The target is R-spondin-2, with this sequence: MQFRLFSFALIILNCMDYSHCQGNRWRRSKRASYVSNPICKGCLSCSKDNGCSRCQQKLFFFLRREGMRQYGECLHSCPSGYYGHRAPDMNRCARCRIENCDSCFSKDFCTKCKVGFYLHRGRCFDECPDGFAPLEETMECVEGCEVGHWSEWGTCSRNNRTCGFKWGLETRTRQIVKKPVKDTILCPTIAESRRCKMTMRHCPGGKRTPKAKEKRNKKKKRKLIERAQEQHSVFLATDRANQ

The starting binder is a nanobody, numbered sequentially along its chain rather than by an antibody scheme: QVQLVESGGGLVQAGGSLRLSCAASGNILSLNIMGWYRQTPGSQRELVATIIKYGGRLAGNTNYVDSVKGRFTISGDNAKNTVYLQMSSLKPEDTAVYYCNLEEYSFRTGERYDYWGQGTQVTVSS

The predicted pose of the binder on its target:
């Protein structure tokens, strides 16, 4: 190709010198014919009945079918459902056959999925793989939130008291091990509570749990939730690489 | 600018082997195809083999022209923007200038970019 292109460039340069003598009219007439016929835009070979049969080196040949007729176009980018395929004889638009894919980079790599599907490493899924979450803004799977194992259940309490009631709540937490790429991606629950039976129906000394303990237990529970939420915020991943 | 440098060409006897290497430098986008094309005088450039990479790793099947299947193997370096063409059982008809090509895709813009090396000569004598 390069040797042929160089040889063509030399021939064209010689023809340019010669054509100043014989006729820019012949070359202008041919160029004007190609430019004035929209179906022949970008073609090396074109006819009115069949359109393009060969394309300029950078363009992709696309064969259109309308009823019983077929005619060619030369395009900078292929229509939806096709991708640009480089081949030994010429570049052409090839059908994207990746399941649930709207746009391909190649036969094997999807770049945009159909509505309802999420892009992950060149393929389209209705549910993202384990460890990944759908991002609706881009229709792609991104790194999701991973959590560690649960802590032990805390002390059974009610109204910030560990005694004086039959039933209370116990709370456990877990840490975020792998933060999501975006803050709009929700993590699994990092704190949960369940009903529990208090072991001490009566507070020591015959008194009920003071109000100060109730306030302290409520503050402690809130602090645990806030730390887990803060850890989530700290683990928010910045971008997947600016491009 | 992305630059491609081929190496490893030369003269070899029929039935012999060569390993071509193409090193890409510059700011290369994460989704790309790298490949090898070849050209003889008076002919158009022919696709030989391609490899799709995403984030520096293989991201799809390798692709070969039928005439080299089973004889040529394209591979990539995980840590470098380099691809190799291992050529075995070389035939005189494999004689050509071999060009490295890189085509990349920007998810940000949806645009494709295309780069070529200067070529390396492979000559297979009978």
């Amino acid at each position: 190709m390069q040797f042929r292109l160089f040889s063509f460039a030399l021939i064209i340069l010689n023809c340019m010198d010669y054509s100043h003598c014989q006729g820019n009219r012949w070359r202008r007439s041919k160029r004007a014919s190609y430019v004035s016929n929209p179906i022949c835009k970008g073609c090396l070979s074109c006819s009115k009945d069949n359109g393009c049969s060969r394309c300029q080196q950078k363009l992709f040949f696309f064969l259109r079918r309308e009823g019983m007729r077929q005619y060619g176009e030369c395009l900078h980018s292929c229509p939806s459902g096709y991708y640009g395929h480089r081949a030994p004889d010429m570049n052409r638009c090839a059908r994207c056959r990746i399941e649930n894919c709207d746009s391909c980079f190649s036969k094997d790599f999807c770049t945009k999925c159909k509505v309802g599907f999420y892009l992950h490493r060149g393929r389209c899924f209705d549910e993202c793989p384990d460890g990944f979450a759908p991002l609706e803004e881009t229709m792609e799977c991104v790194e999701g939130c991973e959590v560690g194992h649960w802590s032990e259940w805390g002390t059974c309490s009610r109204n910030n008291r560990t005694c004086g009631f039959k039933w209370g709540l116990e709370t456990r937490t877990r840490q975020i091990v792998k933060k999501p790429v975006k803050d709009t991606i929700l993590c699994p629950t990092i704190a949960e509570s369940r009903r529990c039976k208090m072991t001490m129906r009566h507070c020591p000394g015959g008194k009920r749990t003071p109000k100060a303990k109730e306030k302290r237990n409520k503050k402690k529970k809130r602090k645990l939730i806030e730390r887990a939420q803060e850890q989530h915020s700290v683990f928010l991943a910045t971008d997947r690489a600016n491009q | 600018q992305v630059q491609l440098v081929e190496s490893g060409g030369g003269l070899v006897q029929a039935g012999g082997s060569l390993r071509l290497s193409c090193a890409a430098s510059g700011n290369i986008l994460s989704l790309n195809i790298m490949g090898w094309y070849r050209q003889t005088p008076g002919s158009q450039r022919e696709l030989v083999a391609t490899i799709i990479k995403y984030g520096g790793r293989l991201a799809g099947n390798t692709n070969y022209v039928d005439s080299v299947k089973g004889r040529f193997t394209i591979s990539g370096d995980n840590a470098k923007n380099t691809v190799y063409l291992q050529m075995s059982s070389l035939k005189p008809e494999d004689t050509a200038v071999y060009y490295c090509n890189l085509e990349e895709y920007s998810f940000r813009t949806g645009e494709r970019y295309d780069y070529w090396g200067q070529g390396t000569q492979v000559t297979v004598s009978s």

All structures and binding effects described here are computed predictions, not measurements.

For predicted binding to the target, N32Y+I52L is beneficial. In the binder's CDR2, Ile52 only skims the target's Ser106, Asp108 and Phe109, whereas Leu52 settles against Phe105 and Phe109. Leucine branches one carbon farther from the backbone than isoleucine, which may help it reach both rings. In CDR1, Tyr32 stays at the fringe of the target's Phe105, as Asn32 does. The contacts point toward the leucine, but the replacements arrive together and neither can take the credit alone. Both are carried forward in the incumbent, the best design so far.

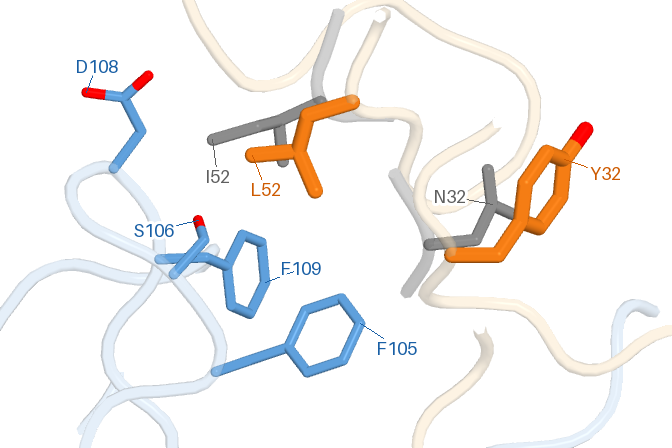
N32Y+I52L beside the target's Phe105, Ser106, Asp108 and Phe109, with old side chains in gray, new ones in orange and target residues in blue. These views use one predicted model apiece and draw its polar contacts as dashes; the text follows the consensus of the predictions, so the two can differ.

The likely effect of S30H is that binding gets much weaker. The incumbent's Ser30, in CDR1, only brushes Gln243 at the target's C terminus, yet with histidine there the binder cannot be placed reliably. So slight a contact does not explain the loss. Perhaps the larger ring disturbs the loop that presents the neighboring Leu31. Serine stays.

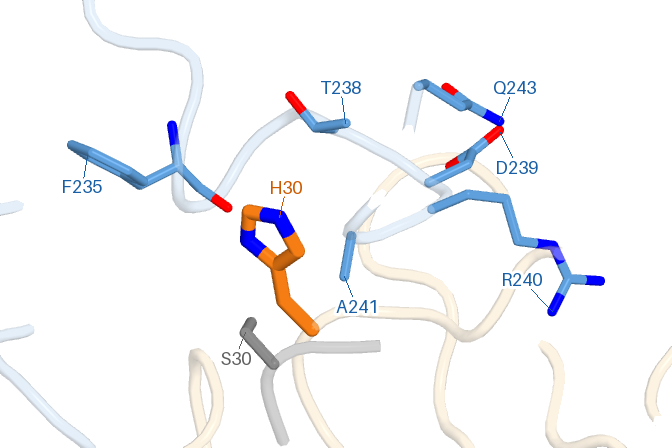
S30H with the target's C-terminal residues, including Phe235, Arg240 and Gln243.

Consider L31V+R112G, which is predicted to worsen binding greatly. In the incumbent, Leu31 of CDR1 lies against the target's Phe105 and Phe109, while Arg112 of CDR3 also leans on Phe105. Valine shortens the first side chain and glycine removes the second, and no dependable complex emerges. Both replacements plausibly uncover the same phenylalanine, though their shares of the loss cannot be separated. Neither is kept.

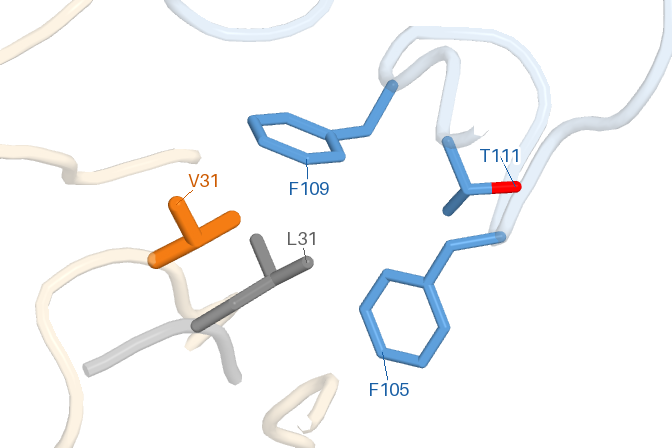
The L31V replacement beside the target's Phe105, Phe109 and Thr111.

The S30G+Y32F variant is modelled to engage the target far less strongly than the incumbent does. The binder's Ser30 and Tyr32 have only glancing contacts, with the target's Gln243 and Phe105 respectively, but the variant finds no well-defined position. Each replacement removes a hydroxyl, and glycine also frees the backbone. A looser CDR1 is one possible cause, although the contacts offer no real explanation. The incumbent stands.

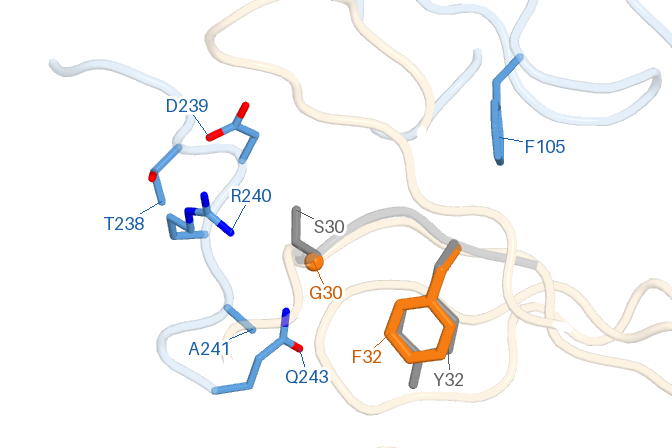
S30G+Y32F laid onto the earlier design's pose, near the target's Phe105 and residues Thr238 to Ala241 and Gln243.

L52Y leaves the nanobody a much weaker binder in the prediction. Its Leu52 fits against the target's Phe105 and Phe109, and with tyrosine the binding arrangement becomes uncertain. Adding an aromatic ring to an aromatic patch can look attractive, but tyrosine is longer and more rigid than leucine and has a polar tip. I infer that this space suits a medium-sized aliphatic group, and leucine is retained.

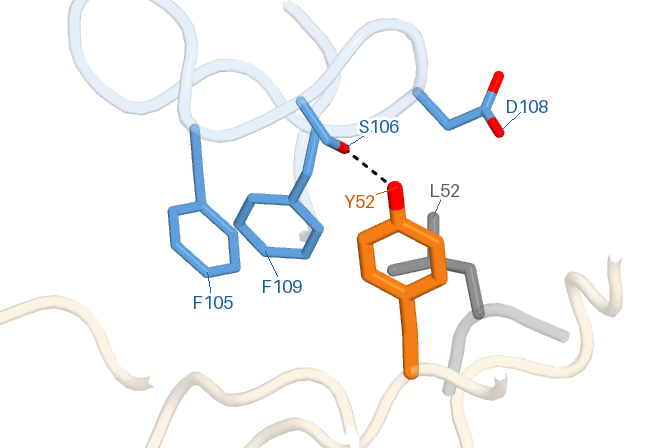
L52Y with the target's Phe105, Ser106, Asp108 and Phe109.

For computed binding, Y105L is very harmful. The binder's Tyr105, in CDR3, rests on the target's Phe105 and Thr111, both on strands. With leucine, the model no longer settles on a trustworthy complex. Leucine is hydrophobic, but it lacks tyrosine's flat face, reach and hydroxyl, so greasiness alone is apparently not enough here. Tyrosine stays.

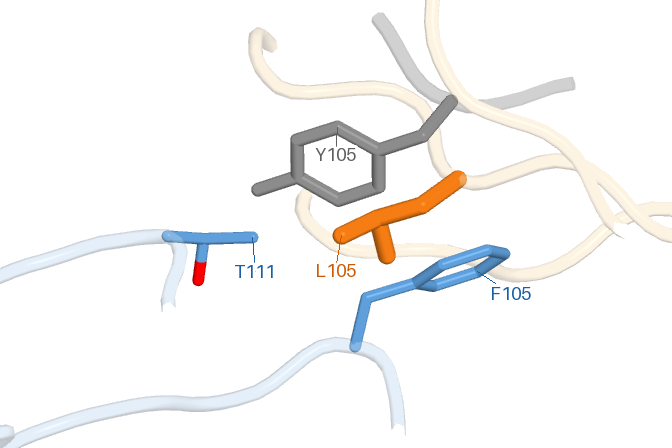
Y105L beside the target's Phe105 and Thr111.

The expected effect of E104Q is that binding gets stronger. This CDR3 position of the binder has only marginal contact with the target's Phe105, whether it holds glutamate or glutamine. The new contact appears elsewhere, as the binder's Trp116 comes to lie against the target's Lys58. Glutamine keeps roughly the same shape without the negative charge, which may be easier to accommodate beside a nonpolar surface or may let the loop shift. The benefit looks indirect, and Gln104 joins the incumbent.

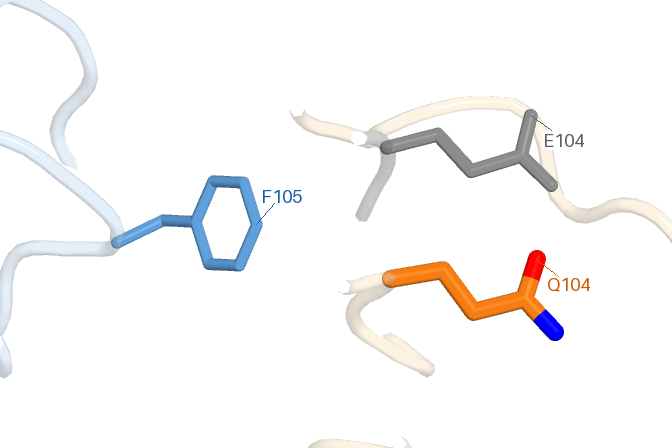
E104Q beside the target's Phe105.

Consider L31M+F107Y, which in the model worsens binding severely. In the incumbent, Leu31 covers the target's Phe105 and Phe109, and Phe107 of CDR3 sits against the target's Thr111. The variant has no credible placement. Both replacements look conservative, but methionine trades a compact branch for a flexible chain, and tyrosine adds a hydroxyl that needs room and a partner. Either could spoil a close fit, and both are dropped.

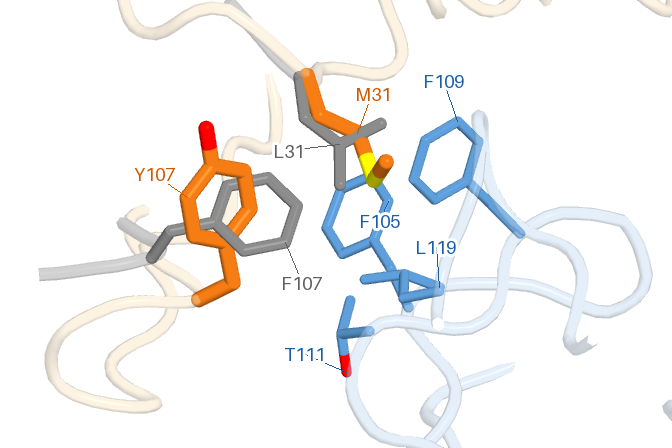
L31M+F107Y laid onto the earlier design's pose, with the target's Phe105, Phe109, Thr111 and Leu119.

The Y54Q variant is predicted to engage the target much less strongly than the incumbent. The binder's Tyr54, in CDR2, lies against the target's Phe109 and Arg121, and glutamine leaves the complex poorly determined. An aromatic ring suits this pair, since it can meet both a phenyl group and the flat, charged end of an arginine. Glutamine can form hydrogen bonds but probably offers too little surface. Tyr54 remains.

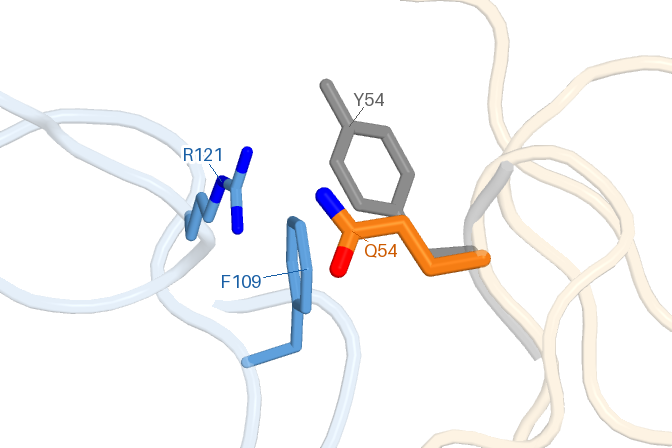
Y54Q with the target's Phe109 and Arg121.

Y54A+Y105N leaves a far weaker predicted binder. It removes the binder's ring that meets the target's Phe109 and Arg121, along with the one that meets Phe105 and Thr111, and no convincing complex is found. Small or polar side chains presumably cannot cover these surfaces. The result agrees with the single replacements at both positions, without showing which loss matters more. Both tyrosines stay.

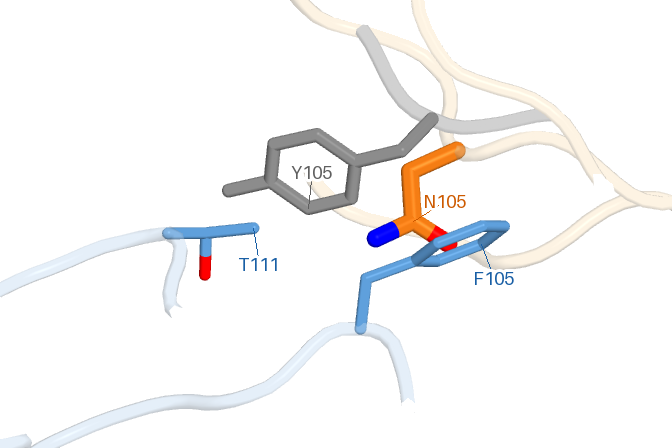
The Y105N replacement, with the variant laid onto the earlier design's pose, beside the target's Phe105 and Thr111.

For modelled binding, R57I is harmful. The binder's Arg57, in CDR2, has no persistent contact with the target, while Ile57 just grazes the target's Arg121. The contacts do not account for the decline. A hydrophobic, beta-branched residue may be poorly suited to this loop position, and one faint new contact is evidently no compensation. Arginine is kept.

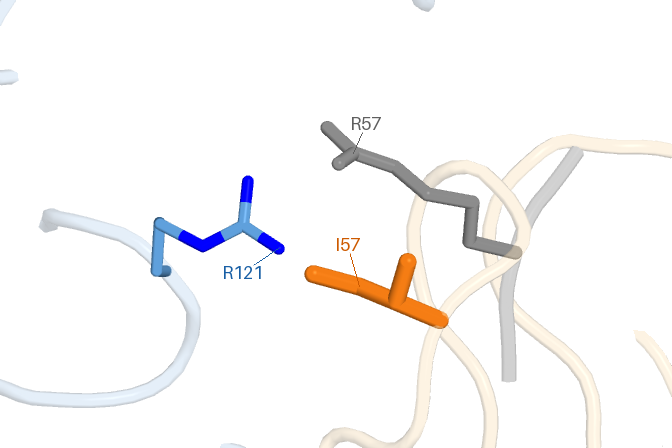
R57I near the target's Arg121.

The likely effect of Y32H+Y54L is that binding gets far weaker. Here the contacts look largely intact: the binder's His32 skims the target's Phe105 as Tyr32 does, and Leu54 still meets Phe109 and Arg121. The binder's Tyr37 even gains contact with the target's Arg86. Leucine may touch the same neighbors without reproducing a ring's interactions, which fits the other variants at position 54, but a contribution from histidine cannot be excluded. The incumbent is unchanged.

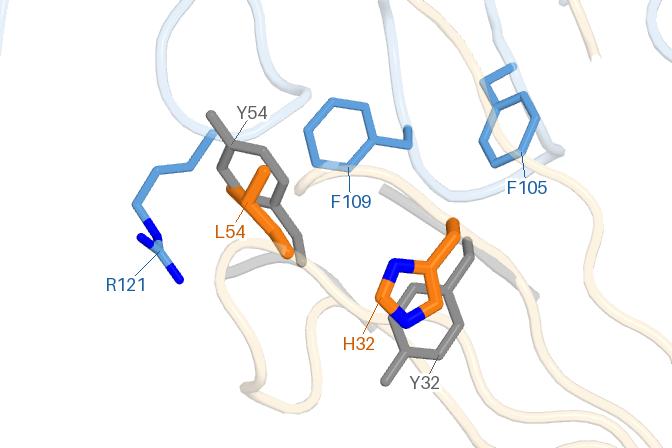
Y32H+Y54L with the target's Phe105, Phe109 and Arg121.

Consider E103Y, which is computed to improve binding. The binder's Glu103, in CDR3, forms a salt bridge with the target's Arg86 and lies against Phe105. Tyrosine gives up the salt bridge and presses against both residues. Other contacts go too: the binder's Arg45 leaves the target's Gln57, Trp116 leaves Lys58, and Arg112 loses its hydrogen bond to the backbone of Phe105. The gain despite these losses suggests that a ring suits the space between an arginine and a phenylalanine better than a carboxylate does, particularly as the binder's Asp114 still pairs with Arg86. Tyr103 is carried forward.

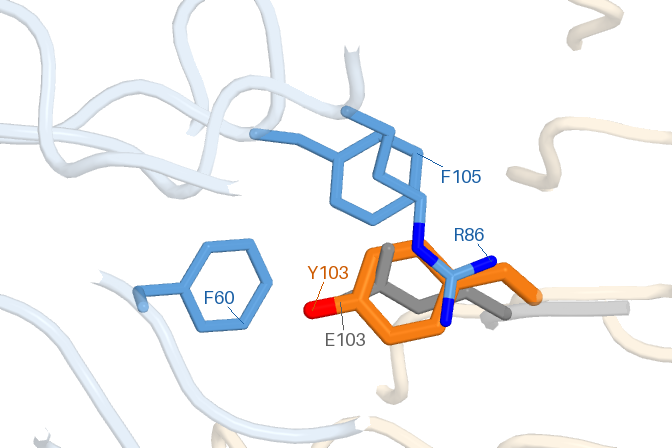
E103Y with the target's Phe60, Arg86 and Phe105.

The D114Q variant is expected to engage the target about as strongly as the incumbent does. The salt bridge from the binder's Asp114, in CDR3, to the target's Arg86 gives way to a passing contact from glutamine. That ion pair therefore seems to add little on balance, perhaps because water competes for the charges and the binder's Tyr103 already lies against the arginine. With nothing gained, aspartate stays.

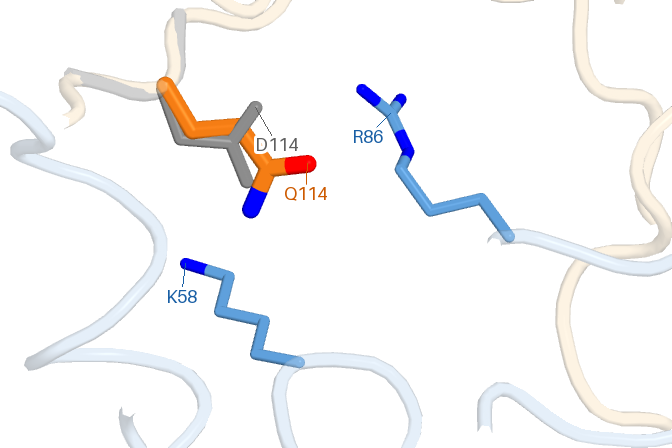
D114Q with the old binder laid onto the new pose, near the target's Lys58 and Arg86.

Y32R leaves the nanobody about as good a binder by prediction. Its Arg32, like Tyr32, only reaches the edge of the target's Phe105. That two such different side chains perform alike suggests a peripheral position with no strict need for a ring. It also hints that the earlier losses involving position 32 owe more to the accompanying replacements, although phenylalanine and histidine are not tested alone. The incumbent keeps tyrosine.

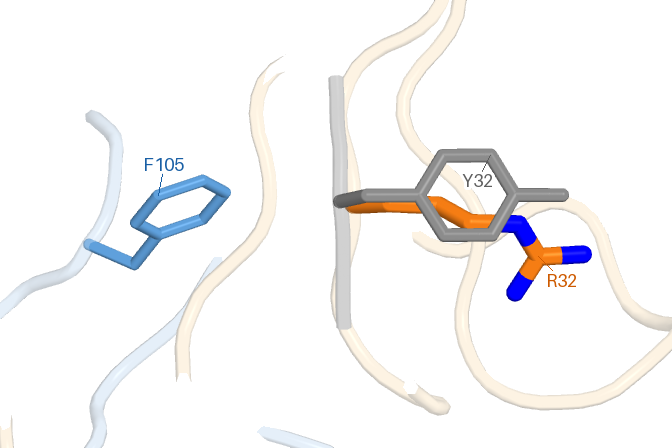
Y32R beside the target's Phe105.

For predicted binding, L31I is harmful. The binder's Ile31 still lies against the target's Phe105 and Phe109, so the list of neighbors does not explain the difference. The two side chains are isomers, and moving the branch toward the backbone probably alters the fit against the rings or the shape of CDR1. A preference for leucine's particular shape is also consistent with the valine and methionine variants, though each of those carries a second replacement. Leucine stays.

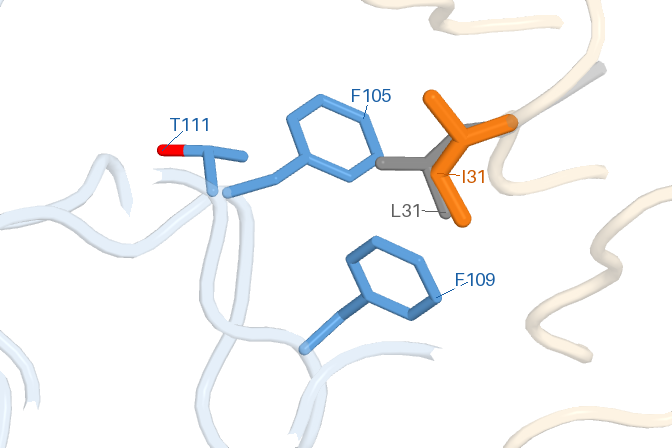
L31I with the target's Phe105, Phe109 and Thr111.

The best design overall carries N32Y+I52L+E103Y+E104Q. It is predicted to bind far better than the starting nanobody, with moderate confidence in the modelled interface.

Its sequence is: QVQLVESGGGLVQAGGSLRLSCAASGNILSLYIMGWYRQTPGSQRELVATILKYGGRLAGNTNYVDSVKGRFTISGDNAKNTVYLQMSSLKPEDTAVYYCNLYQYSFRTGERYDYWGQGTQVTVSS

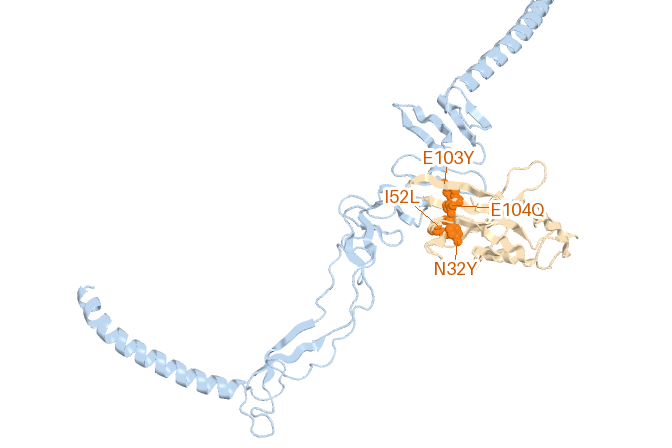
The whole final complex, with the target in pale blue, the binder in pale orange and the side chains that differ from the start as orange spheres.

What the predictions favor on R-spondin-2 is close, well-shaped coverage of its Phe105 and Phe109. The binder does best with leucines at 31 and 52, each meeting both rings, supported by Ile33 on Phe105 and Ala59 on Phe109. Around this center they favor aromatic binder side chains: Tyr54 against the target's Phe109 and Arg121, Tyr105 against Phe105 and Thr111, and Tyr103 between Phe105 and Arg86. The binder's Phe107 adds contact with Thr111, though it is never varied alone.

At the target's loop from Arg86 to Pro88, the modelled binder contributes the framework residues Leu47 and Val65, a hydrogen bond from Asn101 to Arg86, and the Asp114 salt bridge. Its Arg112 also forms a hydrogen bond to the backbone of the target's Cys104. Acidic binder side chains appear dispensable in this region: tyrosine beats glutamate at 103, glutamine beats it at 104, and glutamine matches aspartate at 114. Binder position 32 accepts either tyrosine or arginine.

The predictions argue against replacing the binder's rings at 54 and 105 with aliphatic or small polar groups, enlarging Leu52 to tyrosine, or reshaping Leu31 even to its isomer. They also favor leaving the binder's Ser30 and Arg57 alone, since replacements there can be costly even though these residues have little contact with the target.